Substitutions in a minibinder directed at a DUF86 domain-containing protein

The target was a DUF86 domain-containing protein from Methylococcaceae, and the sequence used may represent a single domain of it.

Target sequence: MSQMLLQTIEEAGVAVLTLCEGIEESEFAKSRLTRQEVCRQLGILGVAAHGLAPSMQAALPEIDWASWSNMAESEAKDNPRLWQVISVLVPETLMWLRVYRNQQPELFRTASV

The site was mostly helical. It combined nonpolar side chains (Ala15, Leu19, Ile23, Leu33) with polar and charged ones, including Thr18, Glu21, Lys30, Ser31, Arg32, Thr34, Glu37 and Gln41. A 74-residue minibinder approached it through helices 1 and 2.

Starting binder sequence: SDDRLRYLLMLLVKDIPEKISIESFAKILSEMVGTEFSVKAVKKGLKVLLKNEENKKKFSKVLNKEDIEEIEKS

Co-folded model of the target and the binder:
Amino acid sequence: MSQMLLQTIEEAGVAVLTLCEGIEESEFAKSRLTRQEVCRQLGILGVAAHGLAPSMQAALPEIDWASWSNMAESEAKDNPRLWQVISVLVPETLMWLRVYRNQQPELFRTASV
Amino acid sequence: SDDRLRYLLMLLVKDIPEKISIESFAKILSEMVGTEFSVKAVKKGLKVLLKNEENKKKFSKVLNKEDIEEIEKS
Repeated sequence: MSQMLLQTIEEAGVAVLTLCEGIEESEFAKSRLTRQEVCRQLGILGVAAHGLAPSMQAALPEIDWASWSNMAESEAKDNPRLWQVISVLVPETLMWLRVYRNQQPELFRTASV
Repeated sequence: SDDRLRYLLMLLVKDIPEKISIESFAKILSEMVGTEFSVKAVKKGLKVLLKNEENKKKFSKVLNKEDIEEIEKS
């Protein structure tokens, strides 16, 4: 469960970065297709982060889990700081997931039978 | 970017209810993204996507067989 949620968080974050690659805030604001999909992906990310066990969140303390949980309770399209989420929070979250994947790979390993 | 365009193409194909020309597809994409995409740029992105059979099935529902074949051959 936790490994699947971490994978979901990573995939949603990468999707957001891909959709916003090479564009500025003004370009993002005028692109209906980009905005709609980014907000959808941020919703997926927030729900996965919120569903992550508190013990797992504590194992990756540099990630701002509170901010992601708050986003799971509201719609990203209505967030007045949406571009800050895209340009700061998402890249920081992905960076820390990469650090922990390299340093403590057991956190990302599926608990198999 | 090339990855961004391909992602956007995959999004748009889900929203087209019936077959249209590649020219109409590129025009709709440009309108929905807010940036002009040439037919040439769209074909280049599609050539990569069409190497995957699942993607080819999706685009075949939306684009003419002739356009698909031209893109793959190019």

All structures and binding effects described here, however plausible, were computed and not measured. Each round modified the best design so far, called the baseline, and was compared with it. Substitutions always refer to binder residues.

In round 1, the binder bearing Arg4→His was predicted to engage the target less tightly than the baseline. From helix 1, arginine had hydrogen-bonded to the target's Leu19 backbone and Thr34 while packing against Leu19 and Ile23. Histidine kept only the backbone bond, probably because it lacks arginine's reach. Binder Val33 also lost its backbone hydrogen bond to target Ser31.

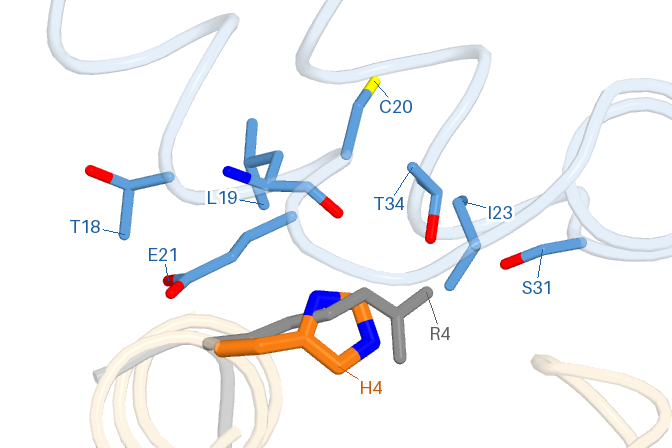
Arg4→His near target Leu19, Ile23 and Thr34, with the old side chain in gray, the new one in orange and target residues in blue. Dashes in these pictures mark polar contacts in a single prediction; the text goes by what most predictions agree on, which may be fewer bonds.

The Asp3→Ala variant of round 2 was expected to bind about as strongly as the baseline. This helix 1 aspartate had only grazed target Thr18, and alanine grazed Thr18 and Glu21. The carboxylate apparently contributed little, and the baseline was retained.

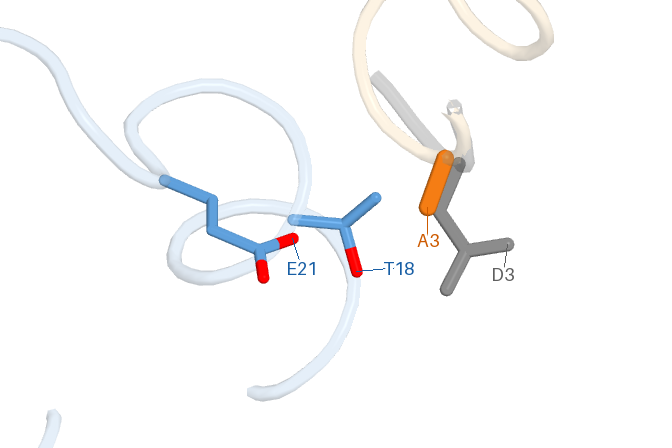
Asp3→Ala beside target Thr18 and Glu21.

In the Ser1→Pro/Arg4→Lys/Leu8→Ile variant of round 3, the predicted interaction was greatly weakened. No reliable bound arrangement emerged, so the new contacts could not be assessed. The substitutions had removed the N-terminal serine that bonded to target Glu21, the multiply connected arginine, and a helix 1 leucine resting on target Leu33. Their individual costs could not be separated.

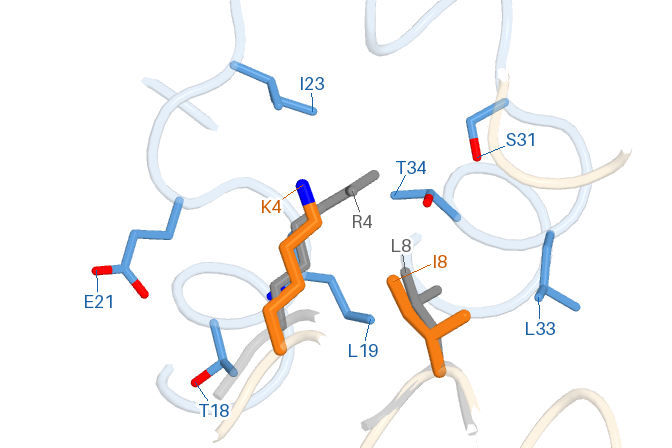
Arg4→Lys and Leu8→Ile near target Leu19, Ile23, Leu33 and Thr34.

Against the target, the Asp3→Ser/Tyr7→Ile/Leu11→Gly form of round 4 was predicted to perform worse than the baseline. Tyr7, in helix 1, had lain against the target's Ala15, Thr18, Leu19 and Glu37 and hydrogen-bonded to Glu37 and Gln41. Isoleucine kept the first three contacts but had no polar group for the bonds. Glycine largely gave up Leu11's packing against target Leu33 and Glu37, while Ser3 remained peripheral. Either loss could have contributed, and a new hydrogen bond from binder Asp15 to target Gln36 evidently did not compensate.

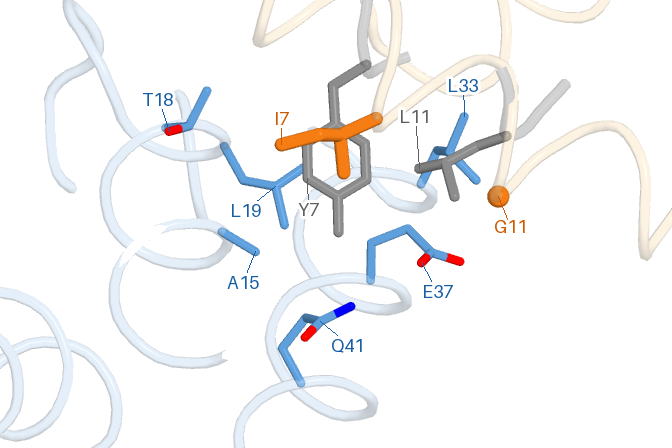
Tyr7→Ile and Leu11→Gly facing target Ala15, Thr18, Leu19, Leu33, Glu37 and Gln41.

In round 5, the binder bearing Met32→Ile was predicted to engage the target far less tightly. Methionine, in helix 2, had formed backbone-to-backbone hydrogen bonds with the target's Arg32 and Leu33. Isoleucine still touched Leu33 but lost these bonds, and neighboring binder Val33 lost its packing on the same leucine. A side chain branched at the beta carbon may have hindered the close approach of the two backbones.

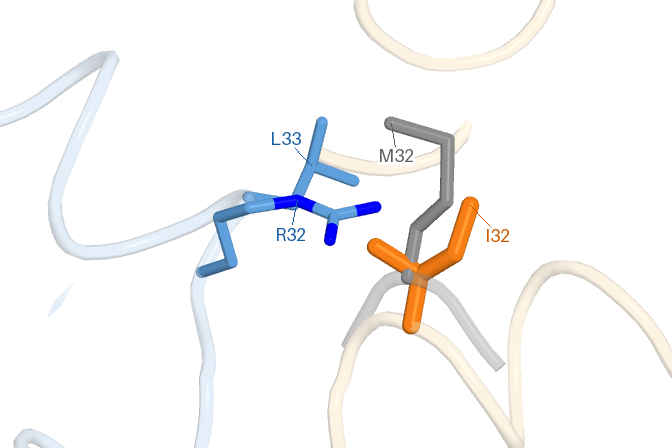
Met32→Ile beside target Arg32 and Leu33.

The Met32→Gln variant of round 6 was expected to bind much more strongly. Glutamine preserved both the backbone bonds and the packing on target Leu33, and added a hydrogen bond to target Arg32. Like methionine, it is flexible and unbranched near the backbone, but its amide tip plausibly suited the neighboring arginine better. This variant became the baseline.

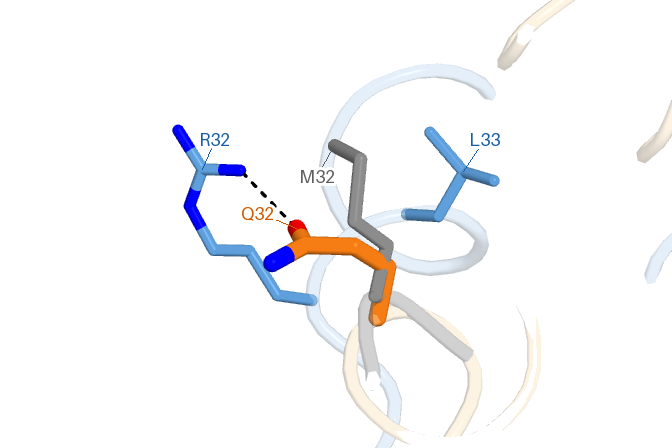
Met32→Gln beside target Arg32 and Leu33.

In the Gly34→His variant of round 7, the modelled interaction was weakened. The glycine, in the loop after helix 2, had only brushed target Lys30, whereas histidine packed against it. The added contact did not explain the decline, although the loop may favor a backbone shape that glycine adopts more easily.

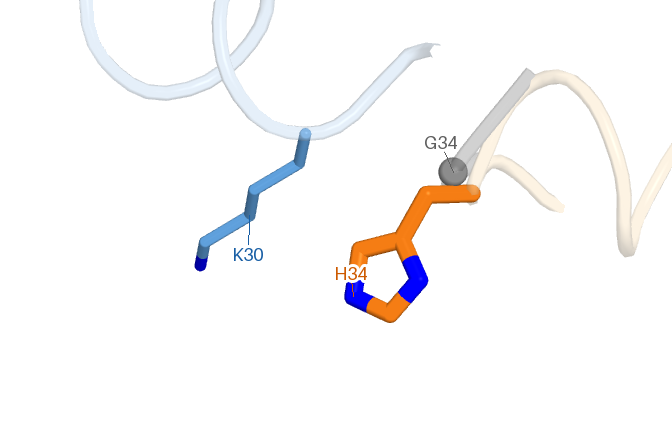
Gly34→His next to target Lys30.

The Arg4→Val/Tyr7→His/Gln32→Trp form of round 8 was predicted to perform far worse than the baseline, and it could not be placed on the target with confidence. All three of the replaced residues had made hydrogen bonds across the interface. Valine has no polar tip, histidine is shorter than tyrosine and tryptophan is much bulkier than glutamine, so several causes were possible.

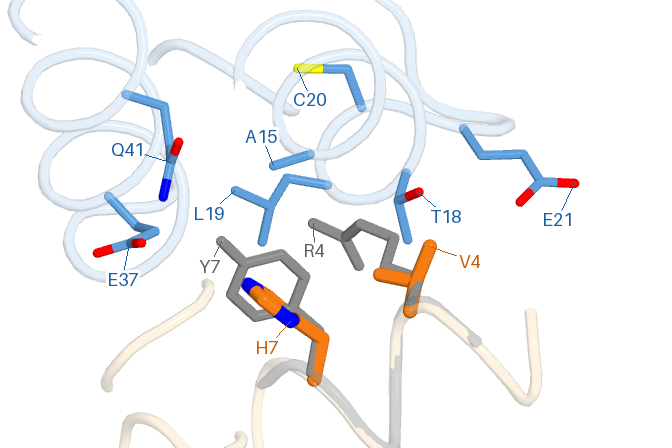
Tyr7→His and Arg4→Val near target Ala15, Leu19, Glu37 and Gln41, with the variant superimposed on the earlier design's pose.

In round 9, the binder bearing Leu12→Ile/Lys44→Glu/Glu70→Asp was predicted to engage the target more tightly. In helix 1, Leu12 had scarcely reached target Leu33, whereas isoleucine packed against it. Position 44 in helix 3 and position 70 in helix 5 made no consistent target contact before or after. Better nonpolar coverage of Leu33 was a reasonable explanation, but no variant isolated it.

All three substitutions were carried into the new baseline. In its model, binder Gln32 kept the backbone bonds but no longer showed the extra bond to target Arg32 or the packing on Leu33, so those contacts were less certain features.

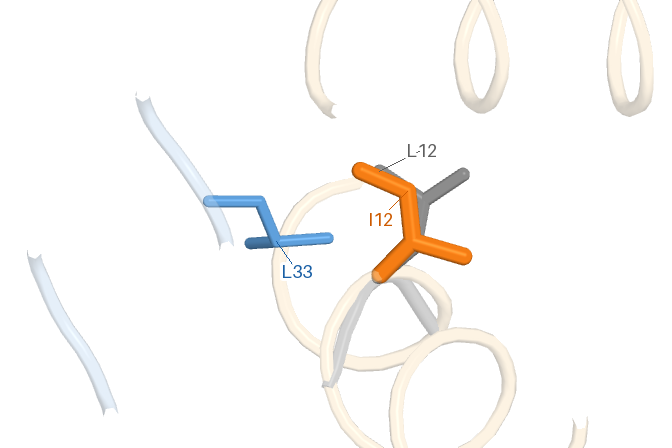
Leu12→Ile beside target Leu33.

The Asp3→Asn/Arg4→Leu/Gln32→Tyr variant of round 10 was expected to bind far less strongly, and it yielded no dependable pose. Leucine could not supply arginine's side-chain hydrogen bonds, and tyrosine put a large ring where the two backbones had met. These seemed likelier causes than the change at peripheral position 3, though none was tested separately.

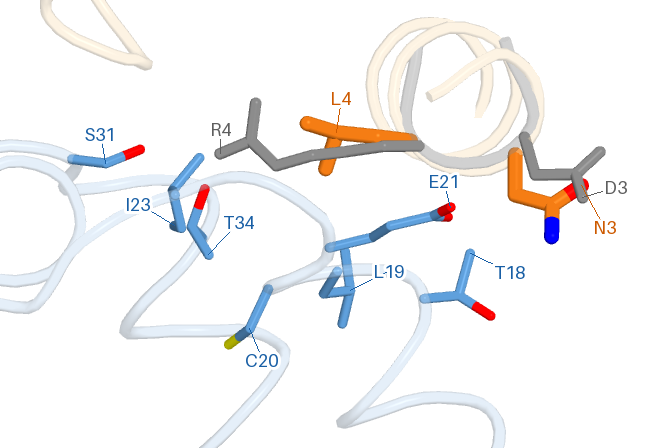
Arg4→Leu and Asp3→Asn near target Thr18, Leu19, Ile23 and Thr34, with the variant overlaid on the earlier design's pose.

In the Arg4→Lys/Leu8→Glu/Leu11→Met variant of round 11, the predicted interaction was severely weakened. Its placement was too uncertain to assign contacts. Both leucines had rested against target Leu33, a nonpolar surface likely to be a poor partner for glutamate. Lysine kept arginine's charge but not the broad guanidinium group that can bond in several directions.

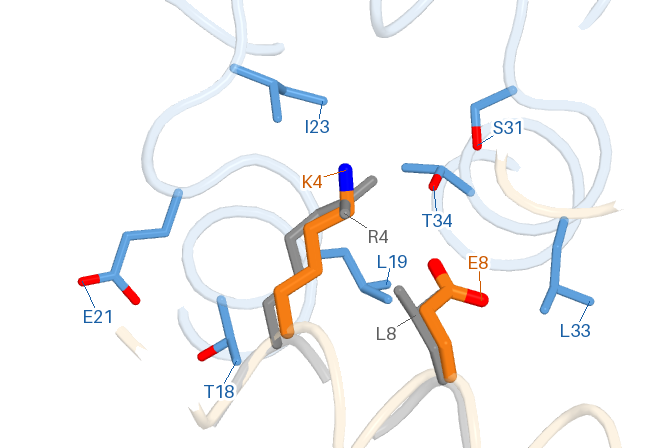
Arg4→Lys and Leu8→Glu near target Leu19, Leu33 and Thr34, with the variant superimposed on the earlier design's pose.

The Leu11→Lys form of round 12 was predicted to perform worse than the baseline. Lysine kept the packing against target Glu37 and formed a salt bridge with it, but lost contact with Leu33 and brought its positive charge close to target Arg40. The lost nonpolar contact and the likely repulsion appeared to outweigh the new ion pair.

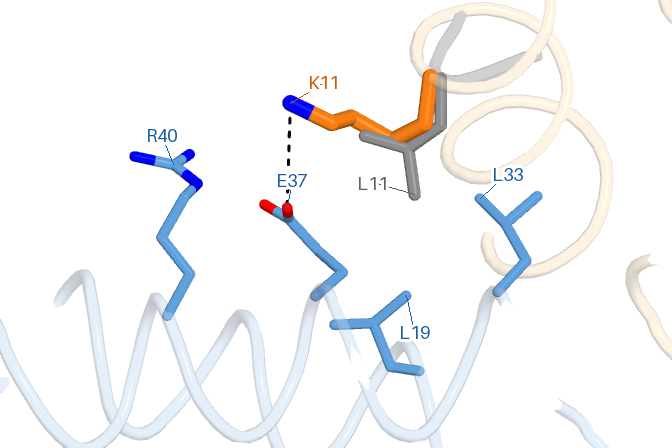
Leu11→Lys among target Leu19, Leu33, Glu37 and Arg40.

In round 13, the binder bearing Gln32→Ile was predicted to engage the target far less tightly. As in round 5, isoleucine packed on target Leu33 but lost the backbone bonds to Arg32 and Leu33. Binder Ile12 and Val33 also lost their packing on Leu33. The same result in two backgrounds supported the inference that beta branching disturbed this part of the interface.

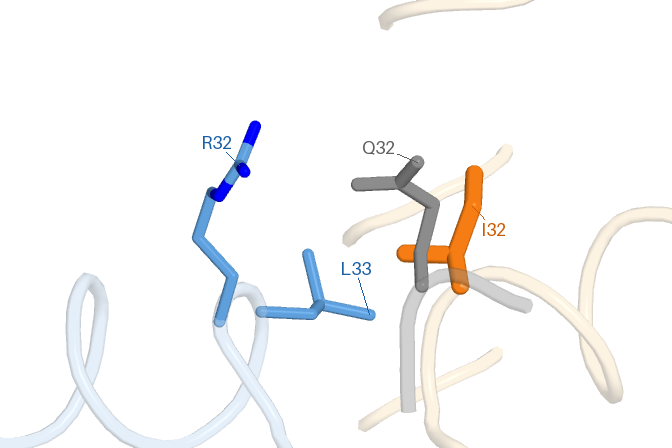
Gln32→Ile beside target Arg32 and Leu33.

The Tyr7→Phe/Leu8→Asn/Leu11→Ala variant of round 14 was expected to bind much less strongly, with no trustworthy bound structure. Phenylalanine lacked the hydroxyl that had served target Glu37 and Gln41, while asparagine and alanine offered less nonpolar surface to target Leu33. The combined loss along one face of helix 1 may have been responsible.

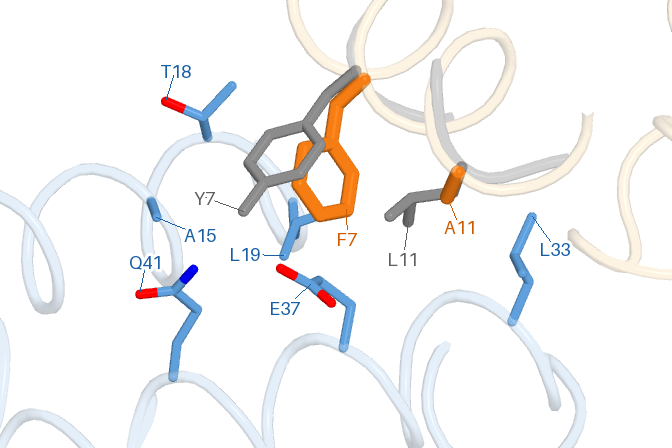
Tyr7→Phe and Leu11→Ala near target Leu19, Leu33, Glu37 and Gln41, with the variant overlaid on the earlier design's pose.

In the Ser1→Arg/Arg4→Lys/Gln32→Asp variant of round 15, the modelled interaction was greatly weakened. Arg1 bonded to target Glu21 through its backbone but lacked serine's packing. Lys4 bonded to the target backbone at Leu19 and Glu21, yet lost Ile23 and Thr34. Asp32 formed a salt bridge with target Arg32, as did binder Asp15, and bonded to the target's Leu33 backbone. However, the backbone-to-backbone bonds disappeared, along with binder Val33's contacts to target Ser31 and Leu33. The added ion pairs apparently could not replace the original fit.

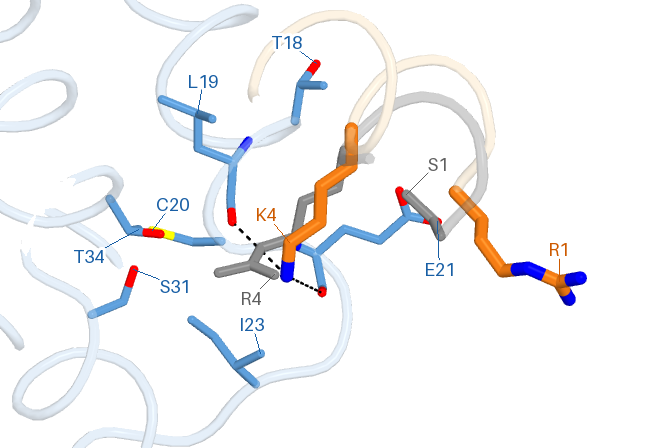
Arg4→Lys and Ser1→Arg near target Leu19, Glu21, Ile23 and Thr34.

The Asp3→Asn/Tyr7→Phe/Asp15→Asn form of round 16 was predicted to perform worse than the baseline. Phenylalanine still packed against target Ala15, Thr18 and Leu19 but lost the contacts with Glu37 and Gln41. Asn3 remained marginal, and position 15 in helix 1 lost its faint contact with target Leu33. Binder Ile12 and Val33 also stopped packing on that leucine. The missing tyrosine hydroxyl was a likely contributor, although it was not isolated.

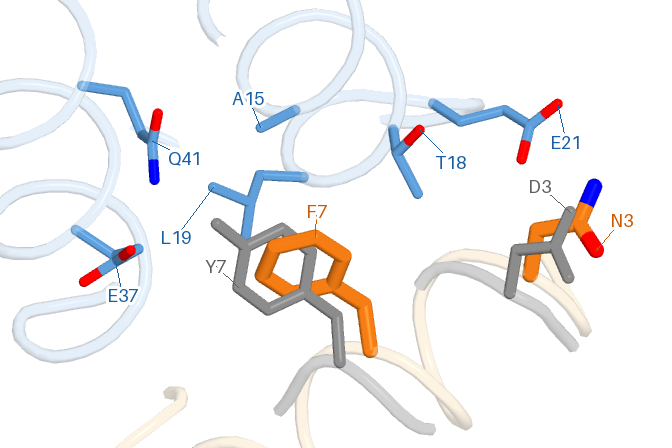
Tyr7→Phe and Asp3→Asn near target Ala15, Thr18, Leu19, Glu21, Glu37 and Gln41.

In round 17, the binder bearing Asp3→His was predicted to engage the target about as tightly as the baseline, which was kept. Like alanine earlier, histidine only skimmed target Thr18 and Glu21. Tolerance of both a small side chain and a ring suggested that position 3 lay at the edge of the interface.

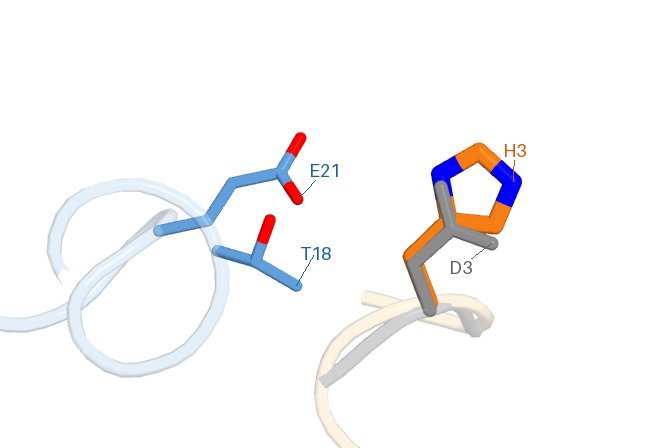
Asp3→His beside target Thr18 and Glu21.

The Ser1→His/Tyr7→Leu/Gly34→Asp variant of round 18 was expected to bind far less strongly. Leucine retained packing on target Thr18 and Leu19 but lost Ala15, Glu37 and Gln41. His1 kept only a backbone bond to target Glu21, and Asp34 packed on target Lys30 without forming a salt bridge. Losing the tyrosine probably mattered, but the other two substitutions may have shared the cost.

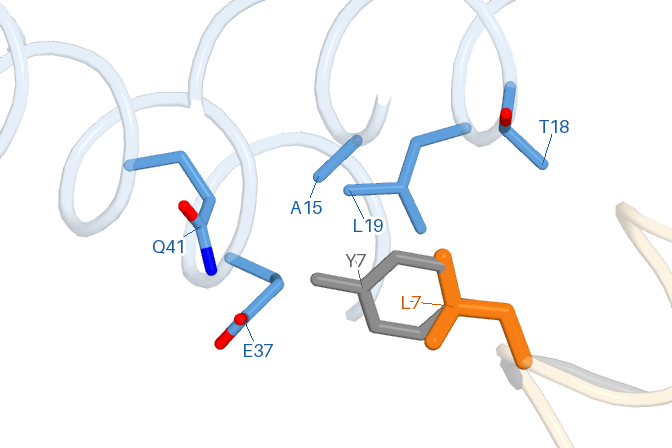
Tyr7→Leu facing target Ala15, Thr18, Leu19, Glu37 and Gln41.

In the Tyr7→His variant of round 19, the predicted interaction was greatly weakened. Histidine packed on target Ala15 and Leu19 but lost Thr18 and both hydrogen bonds, to Glu37 and Gln41. Binder Asp3 also came close to the like-charged target Glu21. Binder Gln32 regained its bond to target Arg32, as it had in rounds 12 and 18, again without rescuing the variant. This single substitution suggested that a polar ring was insufficient without tyrosine's length.

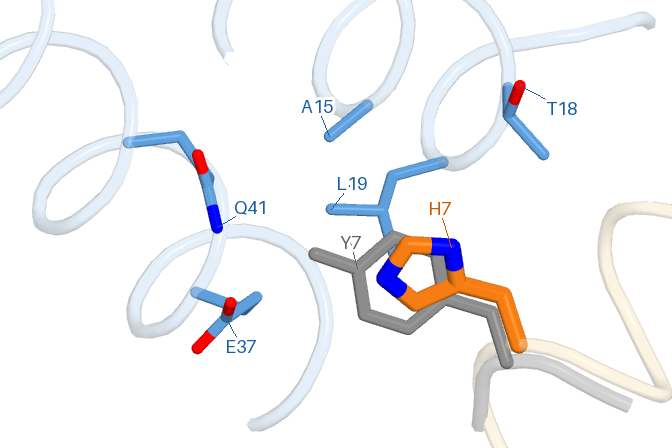
Tyr7→His facing target Ala15, Thr18, Leu19, Glu37 and Gln41.

The best design overall was that of round 9, which carried Leu12→Ile/Met32→Gln/Lys44→Glu/Glu70→Asp. It was predicted to bind far better than the starting design, and its interface was modelled with confidence.

Final binder sequence: SDDRLRYLLMLIVKDIPEKISIESFAKILSEQVGTEFSVKAVKEGLKVLLKNEENKKKFSKVLNKEDIEDIEKS

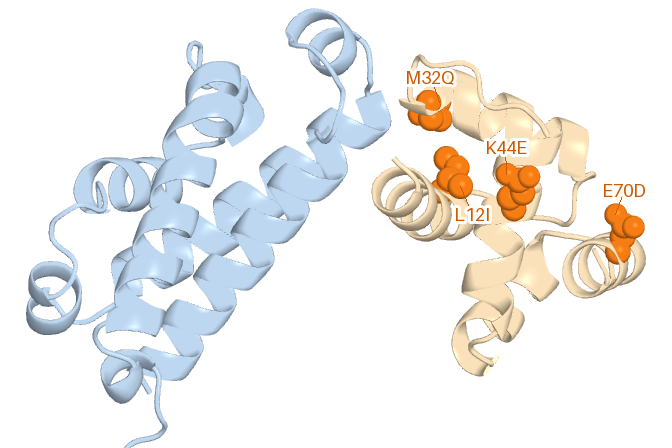
The final complex, with the target in pale blue, the binder in pale orange and side chains that differ from the start as orange spheres.

Taken together, the predictions favored two long side chains on binder helix 1 that combined packing with hydrogen bonding. Arg4 spanned the target's Leu19, Ile23 and Thr34, and Tyr7 covered Ala15, Thr18 and Leu19 while reaching Glu37 and Gln41. Every variant replacing either fared worse. The predictions also favored nonpolar residues around target Leu33, supplied by binder Leu8, Leu11, Ile12 and Val33. At binder position 32 they favored a flexible side chain, unbranched near the backbone, that allowed backbone bonds to target Arg32 and Leu33, with glutamine the best tested. Binder Ser1 contacted target Glu21 but was never changed alone, and position 3 was tolerant.

The predictions argued against shortening binder residue 4 or 7, placing isoleucine at position 32, replacing Gly34 with histidine, and trading packing or backbone hydrogen bonds for salt bridges.